# Reshaping a nanobody against an Rha family regulator

The nanobody covers a largely helical surface on an Rha family transcriptional regulator from Acetobacter. Helices near the start of the target chain supply mostly nonpolar side chains, while a later helix and the loop after it mix hydrophobic residues with charged ones.

Target sequence: MSVACSIIDGLGGTRPAAKQFGLPPSTVQSWKKSGFIPVTRILLVEKITGIPREELRPDLFSRTTQETQG

Starting nanobody: QVQLVESGGGLAQAGGSLRLSCAASGRISDDNPFAWFRQPPGKEREFVAAGNWALGITYYADSVKGRFTISRDNAKNTVYLQMNSLKPEDTAVYYCAALVYDDDDPLSYERYWGQGTQVTVSS

A model of the two together, with the target as the first chain:
Amino acid sequence: MSVACSIIDGLGGTRPAAKQFGLPPSTVQSWKKSGFIPVTRILLVEKITGIPREELRPDLFSRTTQETQG
Amino acid sequence: QVQLVESGGGLAQAGGSLRLSCAASGRISDDNPFAWFRQPPGKEREFVAAGNWALGITYYADSVKGRFTISRDNAKNTVYLQMNSLKPEDTAVYYCAALVYDDDDPLSYERYWGQGTQVTVSS
Repeated sequence: MSVACSIIDGLGGTRPAAKQFGLPPSTVQSWKKSGFIPVTRILLVEKITGIPREELRPDLFSRTTQETQG
Repeated sequence: QVQLVESGGGLAQAGGSLRLSCAASGRISDDNPFAWFRQPPGKEREFVAAGNWALGITYYADSVKGRFTISRDNAKNTVYLQMNSLKPEDTAVYYCAALVYDDDDPLSYERYWGQGTQVTVSS
């Protein structure tokens, strides 16, 4: 199961997840279909779920460069 | 700023239980998400569980779902990880983390880490 599928299912499915993200259900469903959360939505998902960006998209974020605000 | 202090780690037998605590102090509220991570010996740190109690959200990695429960006592500003049905594979240093957003830049935030607490599960 992809990271996107796991997150959406963990939030109770596409419609409950979409409600929490403030997005249309079709947008959130497309993440399940593609298997990943688009880079433009990573910060939103991290804020809502607490799952760090490095786990959501390890291809885009490194564990050794955890961001500090600067 | 935020400080996190984990406790409750130790030695357990397979099939046993432990409860970890993460005491938070500083500028933290109940809408800041918390997460537990673990780092098994010789492996990369991995996600375990997360919660946002202002939104009523909890979320678990597949490897711990049904065995571990994340919870929060807002009066004590403390997050817990109840670990049941422990396996040797659960042996790791467990870290809690909190995500704190910057009011001046809502697209940026800081993640604060505790020092870690060792959990060892023997077969």

All structures and outcomes here are computed predictions, plausible but untested by experiment. Residues are numbered sequentially along each chain, not by an antibody scheme. Every mutation is made in the binding loops of the nanobody (CDR1, CDR2 and CDR3), and each trial builds on and is compared with the running best, initially the starting design.

## Trial 1

Pro33→Val + Tyr59→Trp + Leu99→Tyr + Tyr101→Ile alters all three loops. Pro33 rests on target Gly50, Leu99 on Glu46, Tyr101 on Lys47, and Tyr59 on Ser6, Ile7, Gly10 and Ile51. Both tyrosines also hydrogen-bond to the target backbone.

The variant ranks worse and cannot be placed reliably. Losing those hydrogen bonds may contribute, but no single mutation can be blamed.

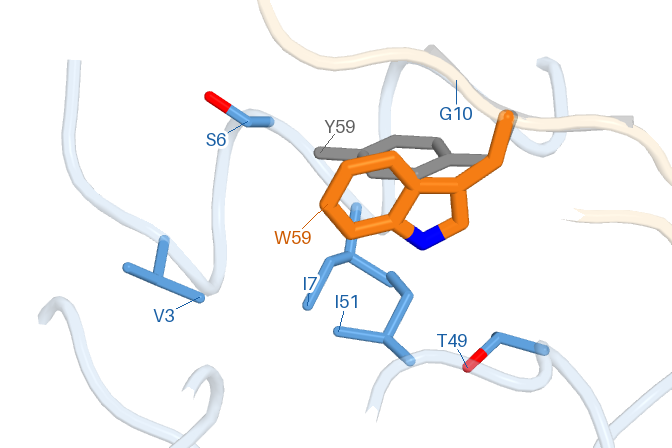
Tyr59→Trp overlaid on the earlier pose, with the old side chain gray, the new one orange, and target residues including Ser6, Ile7 and Ile51 blue. In every panel, a dashed line is a polar contact in that particular model; the text counts only contacts that most of the models share.

## Trial 2

Ala35→Met lengthens a CDR1 side chain that only grazes target Gly50. The modelled interface is essentially unchanged, so alanine stays. Methionine does settle against Gly50, but this extra contact apparently adds little.

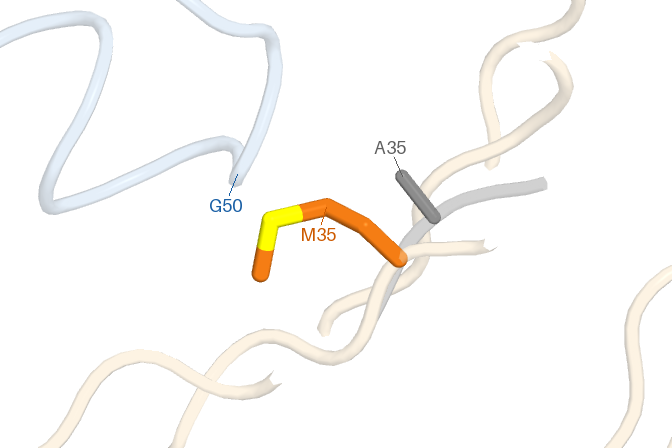
Ala35→Met beside target Gly50.

## Trial 3

Leu55→Ser puts a small polar group in CDR2, where leucine lies against target Ile48. The design ranks about the same and is not kept.

Serine just brushes target Gln20 and Ile48. Meanwhile, binder Asn52 gains a hydrogen bond to the target's Lys47 backbone and binder Leu107 reaches target Leu43, perhaps offsetting the lost packing.

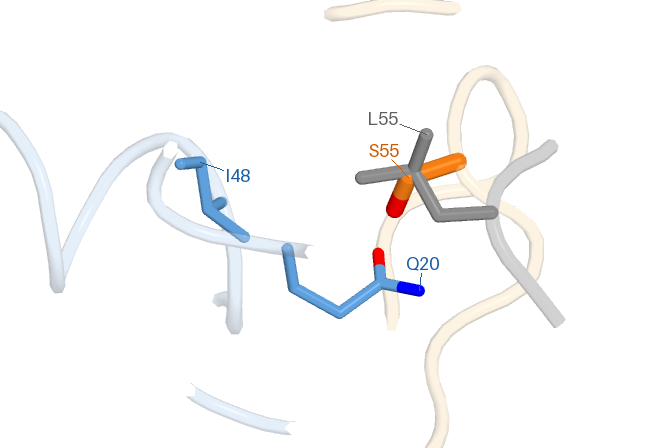
Leu55→Ser with target Gln20 and Ile48.

## Trial 4

Ile57→Phe replaces a branched CDR2 side chain that touches target Leu11 and Gln20. The modelled interface improves greatly, making this the running best.

The ring keeps Leu11 and adds target Ile7, Gly10, Thr49 and Ile51, although binder Leu55 leaves target Ile48. Because glycine has no side chain, Gly10 probably leaves room for a flat ring to lie among nonpolar neighbours and bridge two stretches of the target.

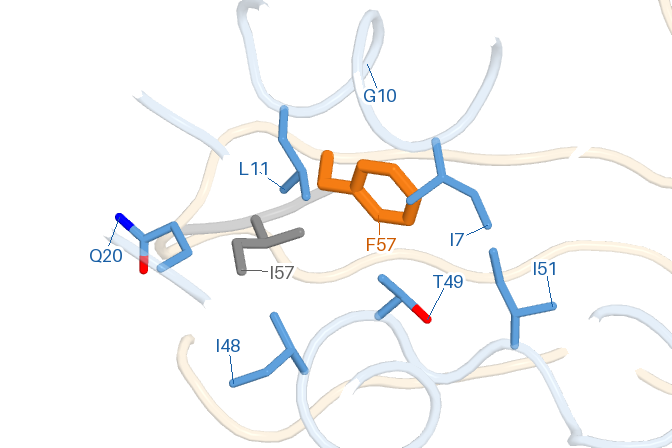
Ile57→Phe among target Ile7, Gly10, Leu11, Gln20, Thr49 and Ile51.

## Trial 5

In Gly51→Arg + Asn52→Glu + Leu107→Arg + Arg111→Trp, every mutation alters charge. Asn52 hydrogen-bonds to the backbone of target Ile48, and Arg111 forms a salt bridge with target Glu46. Gly51 and Leu107 skim target Thr49 and Lys47, respectively.

This set is expected to hurt badly, and no dependable pose emerges. Glutamate cannot donate a hydrogen bond as asparagine does, and tryptophan cannot form the salt bridge, so either loss could matter.

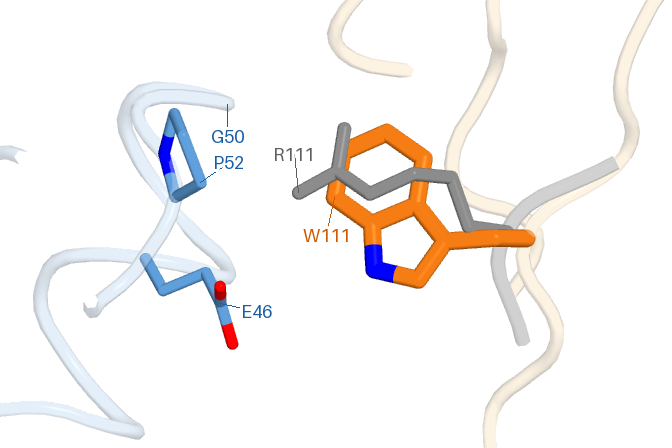
Arg111→Trp superimposed on the earlier pose, near target Glu46, Gly50 and Pro52.

## Trial 6

Ala50→Ile + Tyr59→Asn + Tyr101→Glu + Arg111→Ile spans CDR2 and CDR3. Ala50 meets target Gly50, Tyr59 covers Ser6, Ile7 and Ile51, Tyr101 leans on Lys47, and Arg111 pairs with Glu46.

The result ranks far worse, with no convincing placement on the target. Crowding at position 50, lost aromatic packing and the missing salt bridge are all possible causes.

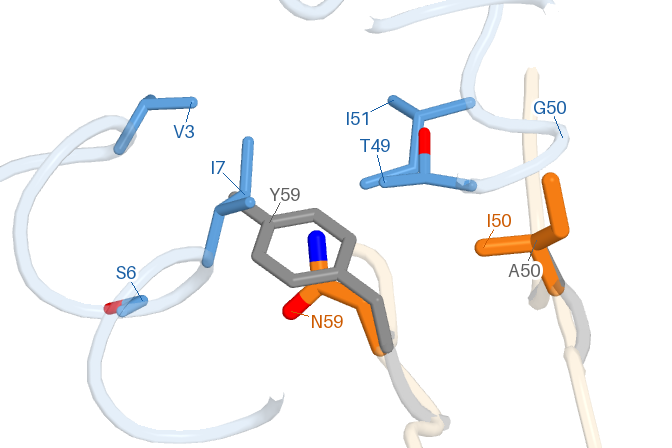
Tyr59→Asn and Ala50→Ile laid onto the earlier pose, with target Ser6, Ile7, Gly50 and Ile51.

## Trial 7

Tyr109→Asp removes a CDR3 ring that lies against target Glu46 and Lys47 and hydrogen-bonds to Glu46. The modelled interface deteriorates. Aspartate loses those contacts and brings a negative charge close to Glu46, so repulsion probably compounds the loss of packing.

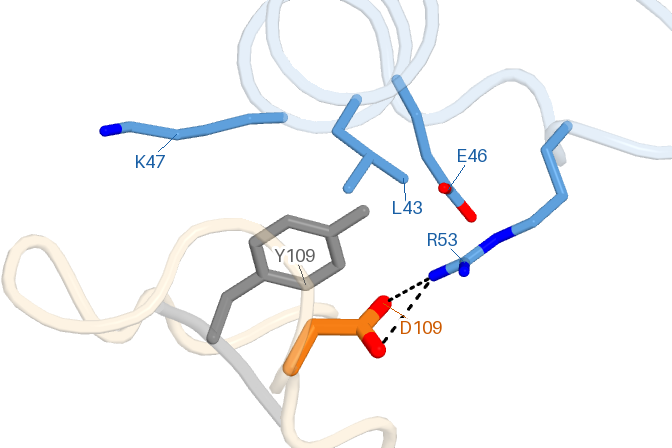
Tyr109→Asp near target Leu43, Glu46, Lys47 and Arg53.

## Trial 8

Leu99→Phe enlarges a CDR3 residue resting on target Lys47. The change is expected to hurt. The ring contacts target Glu46 and Gly50 instead, and Phe47 in the binder's framework loses target Ile51, which suggests that the added bulk disturbs the fit nearby.

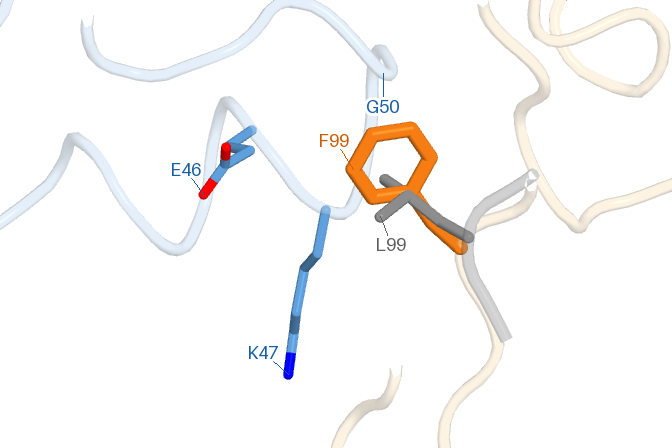
Leu99→Phe with target Glu46, Lys47 and Gly50.

## Trial 9

Next comes Leu55→Tyr + Tyr101→Met + Leu107→Gly + Tyr109→Arg. Leu55 touches target Leu11 and Gln20. The other three border target Lys47, with Tyr109 also bonded to Glu46. The combination ranks worse.

Tyr55 meets target Gln20 and Ile48, but Met101 and Gly107 make no lasting contact, and binder Pro106 loses its backbone hydrogen bond to Lys47. Arg109 bonds to the target's Leu43 backbone and pairs with Glu46, yet sits near the like-charged target Arg53. The losses may outweigh the new salt bridge.

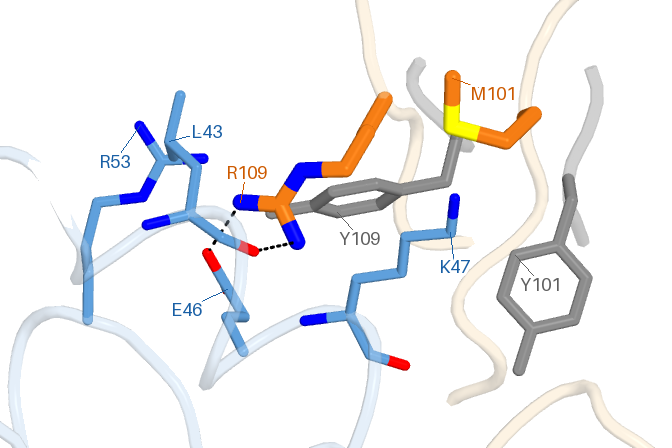
Tyr109→Arg and Tyr101→Met beside target Leu43, Glu46, Lys47 and Arg53.

## Trial 10

Ser108→Leu changes a CDR3 residue that has no consistent contact with the target. It ranks better and joins the running best. Leucine makes no regular contact either, so the contacts do not explain the gain.

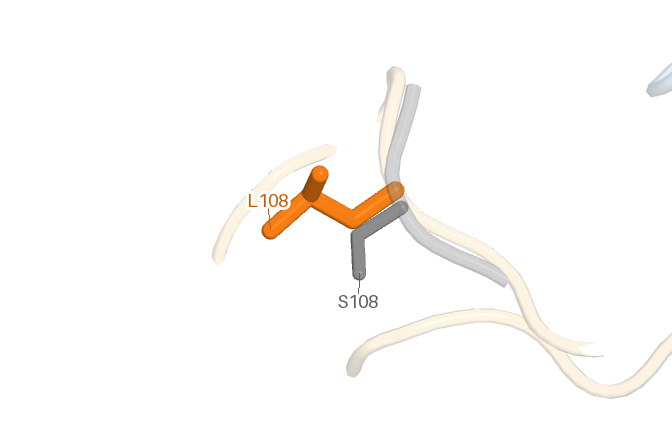
Ser108→Leu, with no target residue near enough to draw.

## Trial 11

Phe57→Ser + Tyr59→Val + Pro106→Asp + Tyr109→Gln replaces three aromatic rings and a proline. Phe57 and Tyr59 share target Ile7 and Ile51, the Pro106 backbone bonds to target Lys47, and Tyr109 engages Leu43, Glu46 and Lys47.

The modelled interface deteriorates sharply, leaving the pose uncertain. Stripping so much packing surface from two loops is a plausible cause.

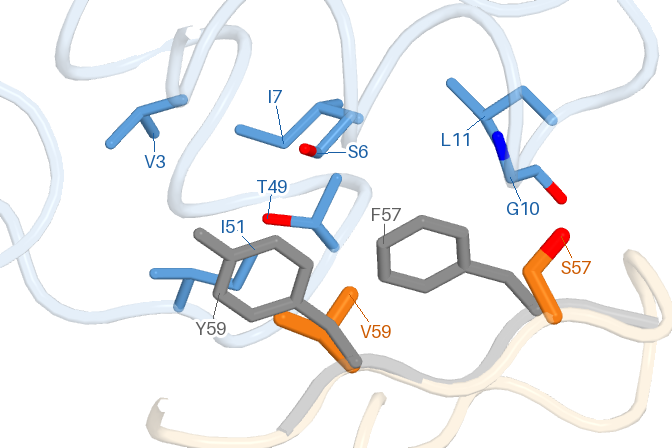
Phe57→Ser and Tyr59→Val overlaid on the earlier pose, by target Ser6, Ile7, Gly10, Leu11 and Ile51.

## Trial 12

The mutations are Phe57→Tyr + Leu99→Asn + Tyr101→Phe + Tyr109→Leu. Phe57 occupies the patch around target Gly10, while the other three lie against target Lys47, both tyrosines also making hydrogen bonds. The variant ranks far worse.

Tyr57 touches the same residues as before, and Asn99 bonds to the backbone of target Glu46. Phe101 and Leu109 retain some packing but no hydrogen bonds, and binder Arg111 loses its bond to the target's Gly50 backbone. These losses, or a poorly accommodated hydroxyl at position 57, could be responsible.

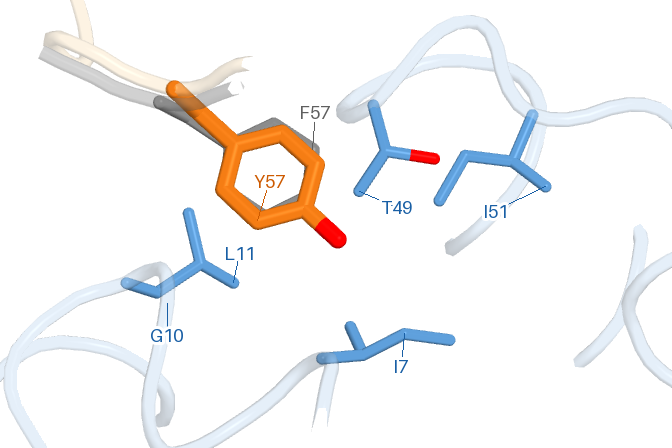
Phe57→Tyr against target Ile7, Gly10, Leu11, Thr49 and Ile51.

## Trial 13

Phe57→Trp enlarges the ring that sits on target Ile7, Gly10, Leu11, Thr49 and Ile51. This is expected to hurt severely. Tryptophan keeps the rest of the patch but misses Ile7, and binder Tyr59 loses that residue too. The site appears to select for shape, with the double ring too large to seat well.

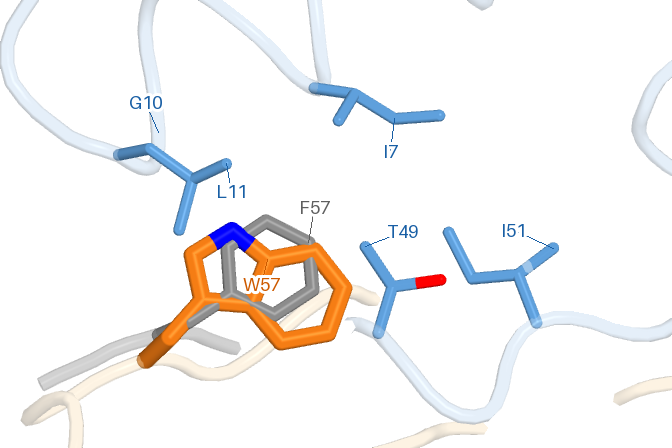
Phe57→Trp amid target Ile7, Gly10, Leu11, Thr49 and Ile51.

## Trial 14

Asn32→Thr + Phe57→Ile + Asp103→Pro + Leu107→Asp includes a return to the starting residue at position 57, over target Gly10. Asn32 and Asp103 have no stable target contact, and Leu107 grazes target Lys47. The design ranks far worse.

Ile57 reaches only target Leu11 and Thr49, and binder Phe47 loses target Ile51. Thr32 and Pro103 remain unengaged, while Asp107 gains a salt bridge to Lys47. Given trial 4, the missing ring is the likeliest cause.

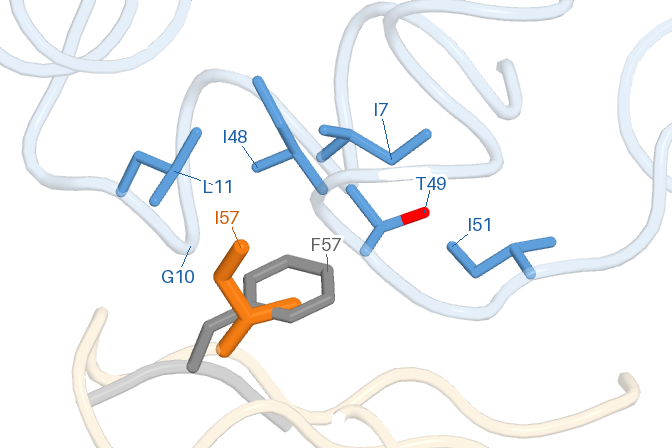
Phe57→Ile with target Ile7, Gly10, Leu11, Thr49 and Ile51.

## Trial 15

Tyr109→Phe removes the hydroxyl from a residue that hydrogen-bonds to target Glu46 and the Leu43 backbone. The ranking hardly moves, and the running best is retained.

Phenylalanine lies against target Leu43, Glu46 and Lys47, and binder Ala50 gains contact with target Gly50. Set beside trial 7, this suggests that the ring matters more than its hydrogen bonds.

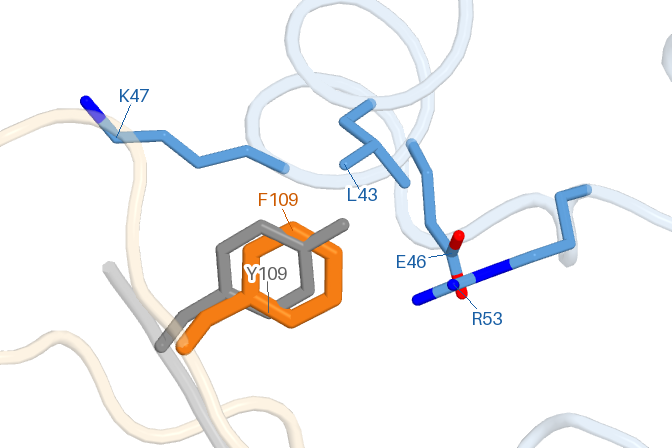
Tyr109→Phe next to target Leu43, Glu46, Lys47 and Arg53.

## Trial 16

Leu55→Ile + Tyr101→Val + Leu107→Asp + Tyr109→Phe combines that mutation with three others. Leu55 touches target Leu11 and Gln20, Tyr101 rests on Lys47 and bonds to its backbone, Leu107 brushes Lys47, and Tyr109 engages Leu43, Glu46 and Lys47. The modelled interface improves, and all four are carried forward.

Ile55 and Val101 keep their predecessors' packing partners, while Asp107 only skims Lys47. Phe109 packs as in trial 15 and also meets the target's last residue, Gly70, adding a hydrogen bond between backbones. Binder Ala50 gains target Gly50, and binder Pro33 loses target Thr49. The Gly70 contact may help, but chain ends are often mobile, and the gain belongs to the set.

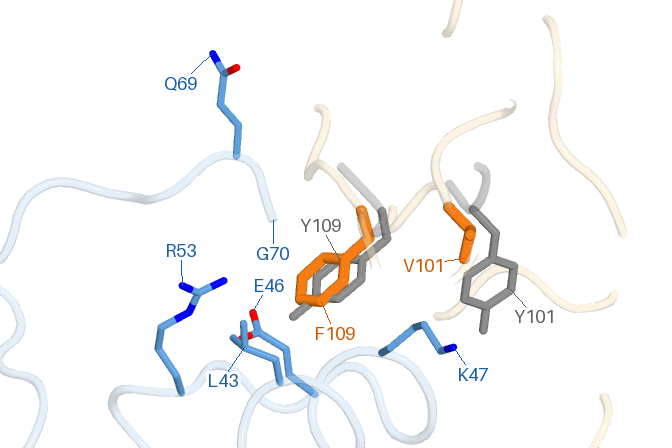
Tyr109→Phe and Tyr101→Val with target Leu43, Glu46, Lys47 and Gly70.

## Trial 17

Pro33→Tyr + Pro106→Leu + Phe109→Leu + Arg111→Gly alters CDR1 and CDR3. Pro33 touches target Gly50, Pro106 bonds to Lys47, Phe109 covers Leu43, Glu46, Lys47 and Gly70, and Arg111 links Glu46 with the Gly50 backbone.

Together they are expected to hurt greatly, and no trustworthy pose is found. Removing two prolines and adding a glycine may loosen the loops, on top of losing the ring and salt bridge.

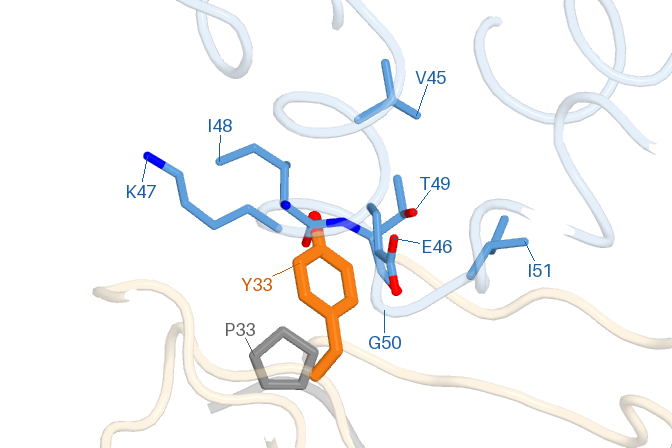
Pro33→Tyr superimposed on the earlier pose, along target Val45 through Ile51.

## Trial 18

In Pro33→Arg + Phe57→Ile + Leu99→Lys + Arg111→Lys, the outgoing Pro33 touches target Gly50 and Phe57 covers the Gly10 patch. Leu99 lies on target Glu46 and Lys47, and Arg111 pairs with Glu46.

The variant ranks far worse and has no well-defined position on the target. Losing Phe57 probably costs again, and added positive charge near Lys47 may contribute.

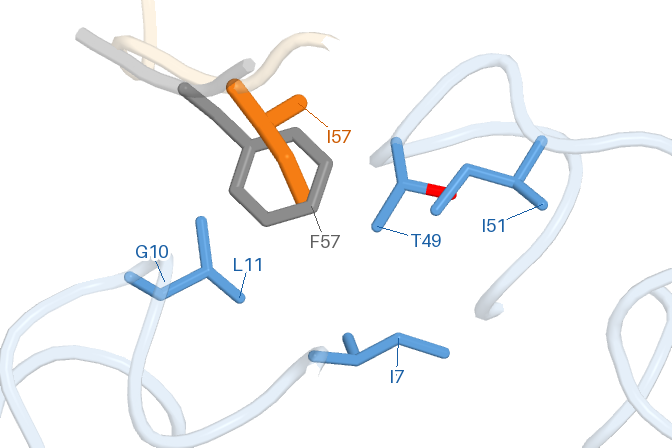
Phe57→Ile near target Ile7, Gly10, Leu11, Thr49 and Ile51.

## Trial 19

Pro33→Ile changes only the CDR1 residue resting on target Gly50. It is expected to make little difference, so proline stays. Isoleucine lightly brushes target Lys47 through Gly50, and binder Ala50 loses target Ile51. Proline itself therefore seems dispensable here.

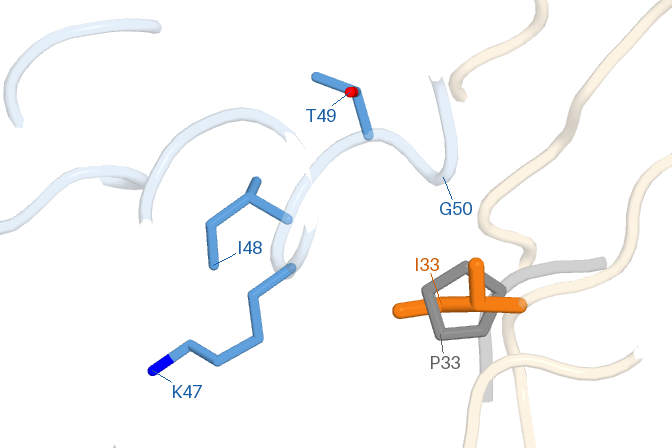
Pro33→Ile beside target Lys47, Ile48, Thr49 and Gly50.

## What this target wants from a binder

The overall best is the design from trial 16, which ranks far better than the start. It carries Leu55→Ile + Ile57→Phe + Tyr101→Val + Leu107→Asp + Ser108→Leu + Tyr109→Phe.

Final nanobody: QVQLVESGGGLAQAGGSLRLSCAASGRISDDNPFAWFRQPPGKEREFVAAGNWAIGFTYYADSVKGRFTISRDNAKNTVYLQMNSLKPEDTAVYYCAALVVDDDDPDLFERYWGQGTQVTVSS

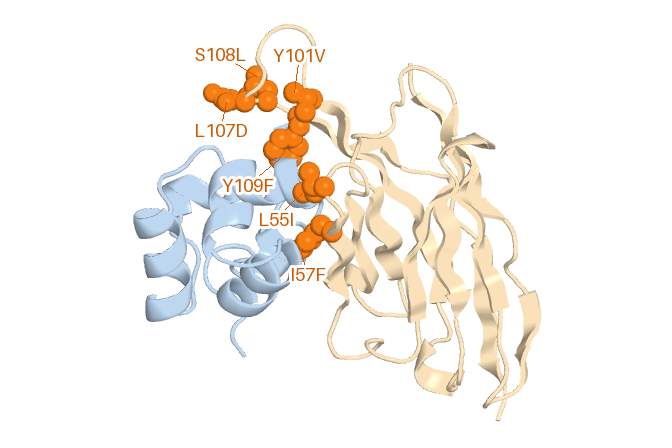
The final complex, with the target pale blue, the binder pale orange and the side chains that differ from the start as orange spheres.

Above all, the predictions favor phenylalanine at binder position 57, lying over target Gly10 and touching Ile7, Leu11, Thr49 and Ile51. Binder Tyr59 and Ile55 flank it, although position 55 also tolerated serine in the starting design.

Around target Leu43, Glu46 and Lys47, they favor an aromatic ring at binder position 109, with the hydroxyl optional, and leucine over phenylalanine at 99. Leucine at 108 is favored for reasons the contacts do not reveal, while Ile55, Val101 and Asp107 are supported only as part of a group.

The best design also retains polar links from binder Arg111 to target Glu46 and Gly50, from Asn52 to the target's Ile48 backbone, and from the Pro106 backbone to target Lys47, though none was tested alone. Its unmutated framework adds packing, including Phe37 and Phe47 on target Pro52.

The predictions disfavor isoleucine or tryptophan at 57, aspartate at 109 beside target Glu46, and most sets that replace several contacting residues at once. Both variants that gained a salt bridge ranked worse overall, so a new charge pair appears to be a poor trade for well-fitted packing on this surface.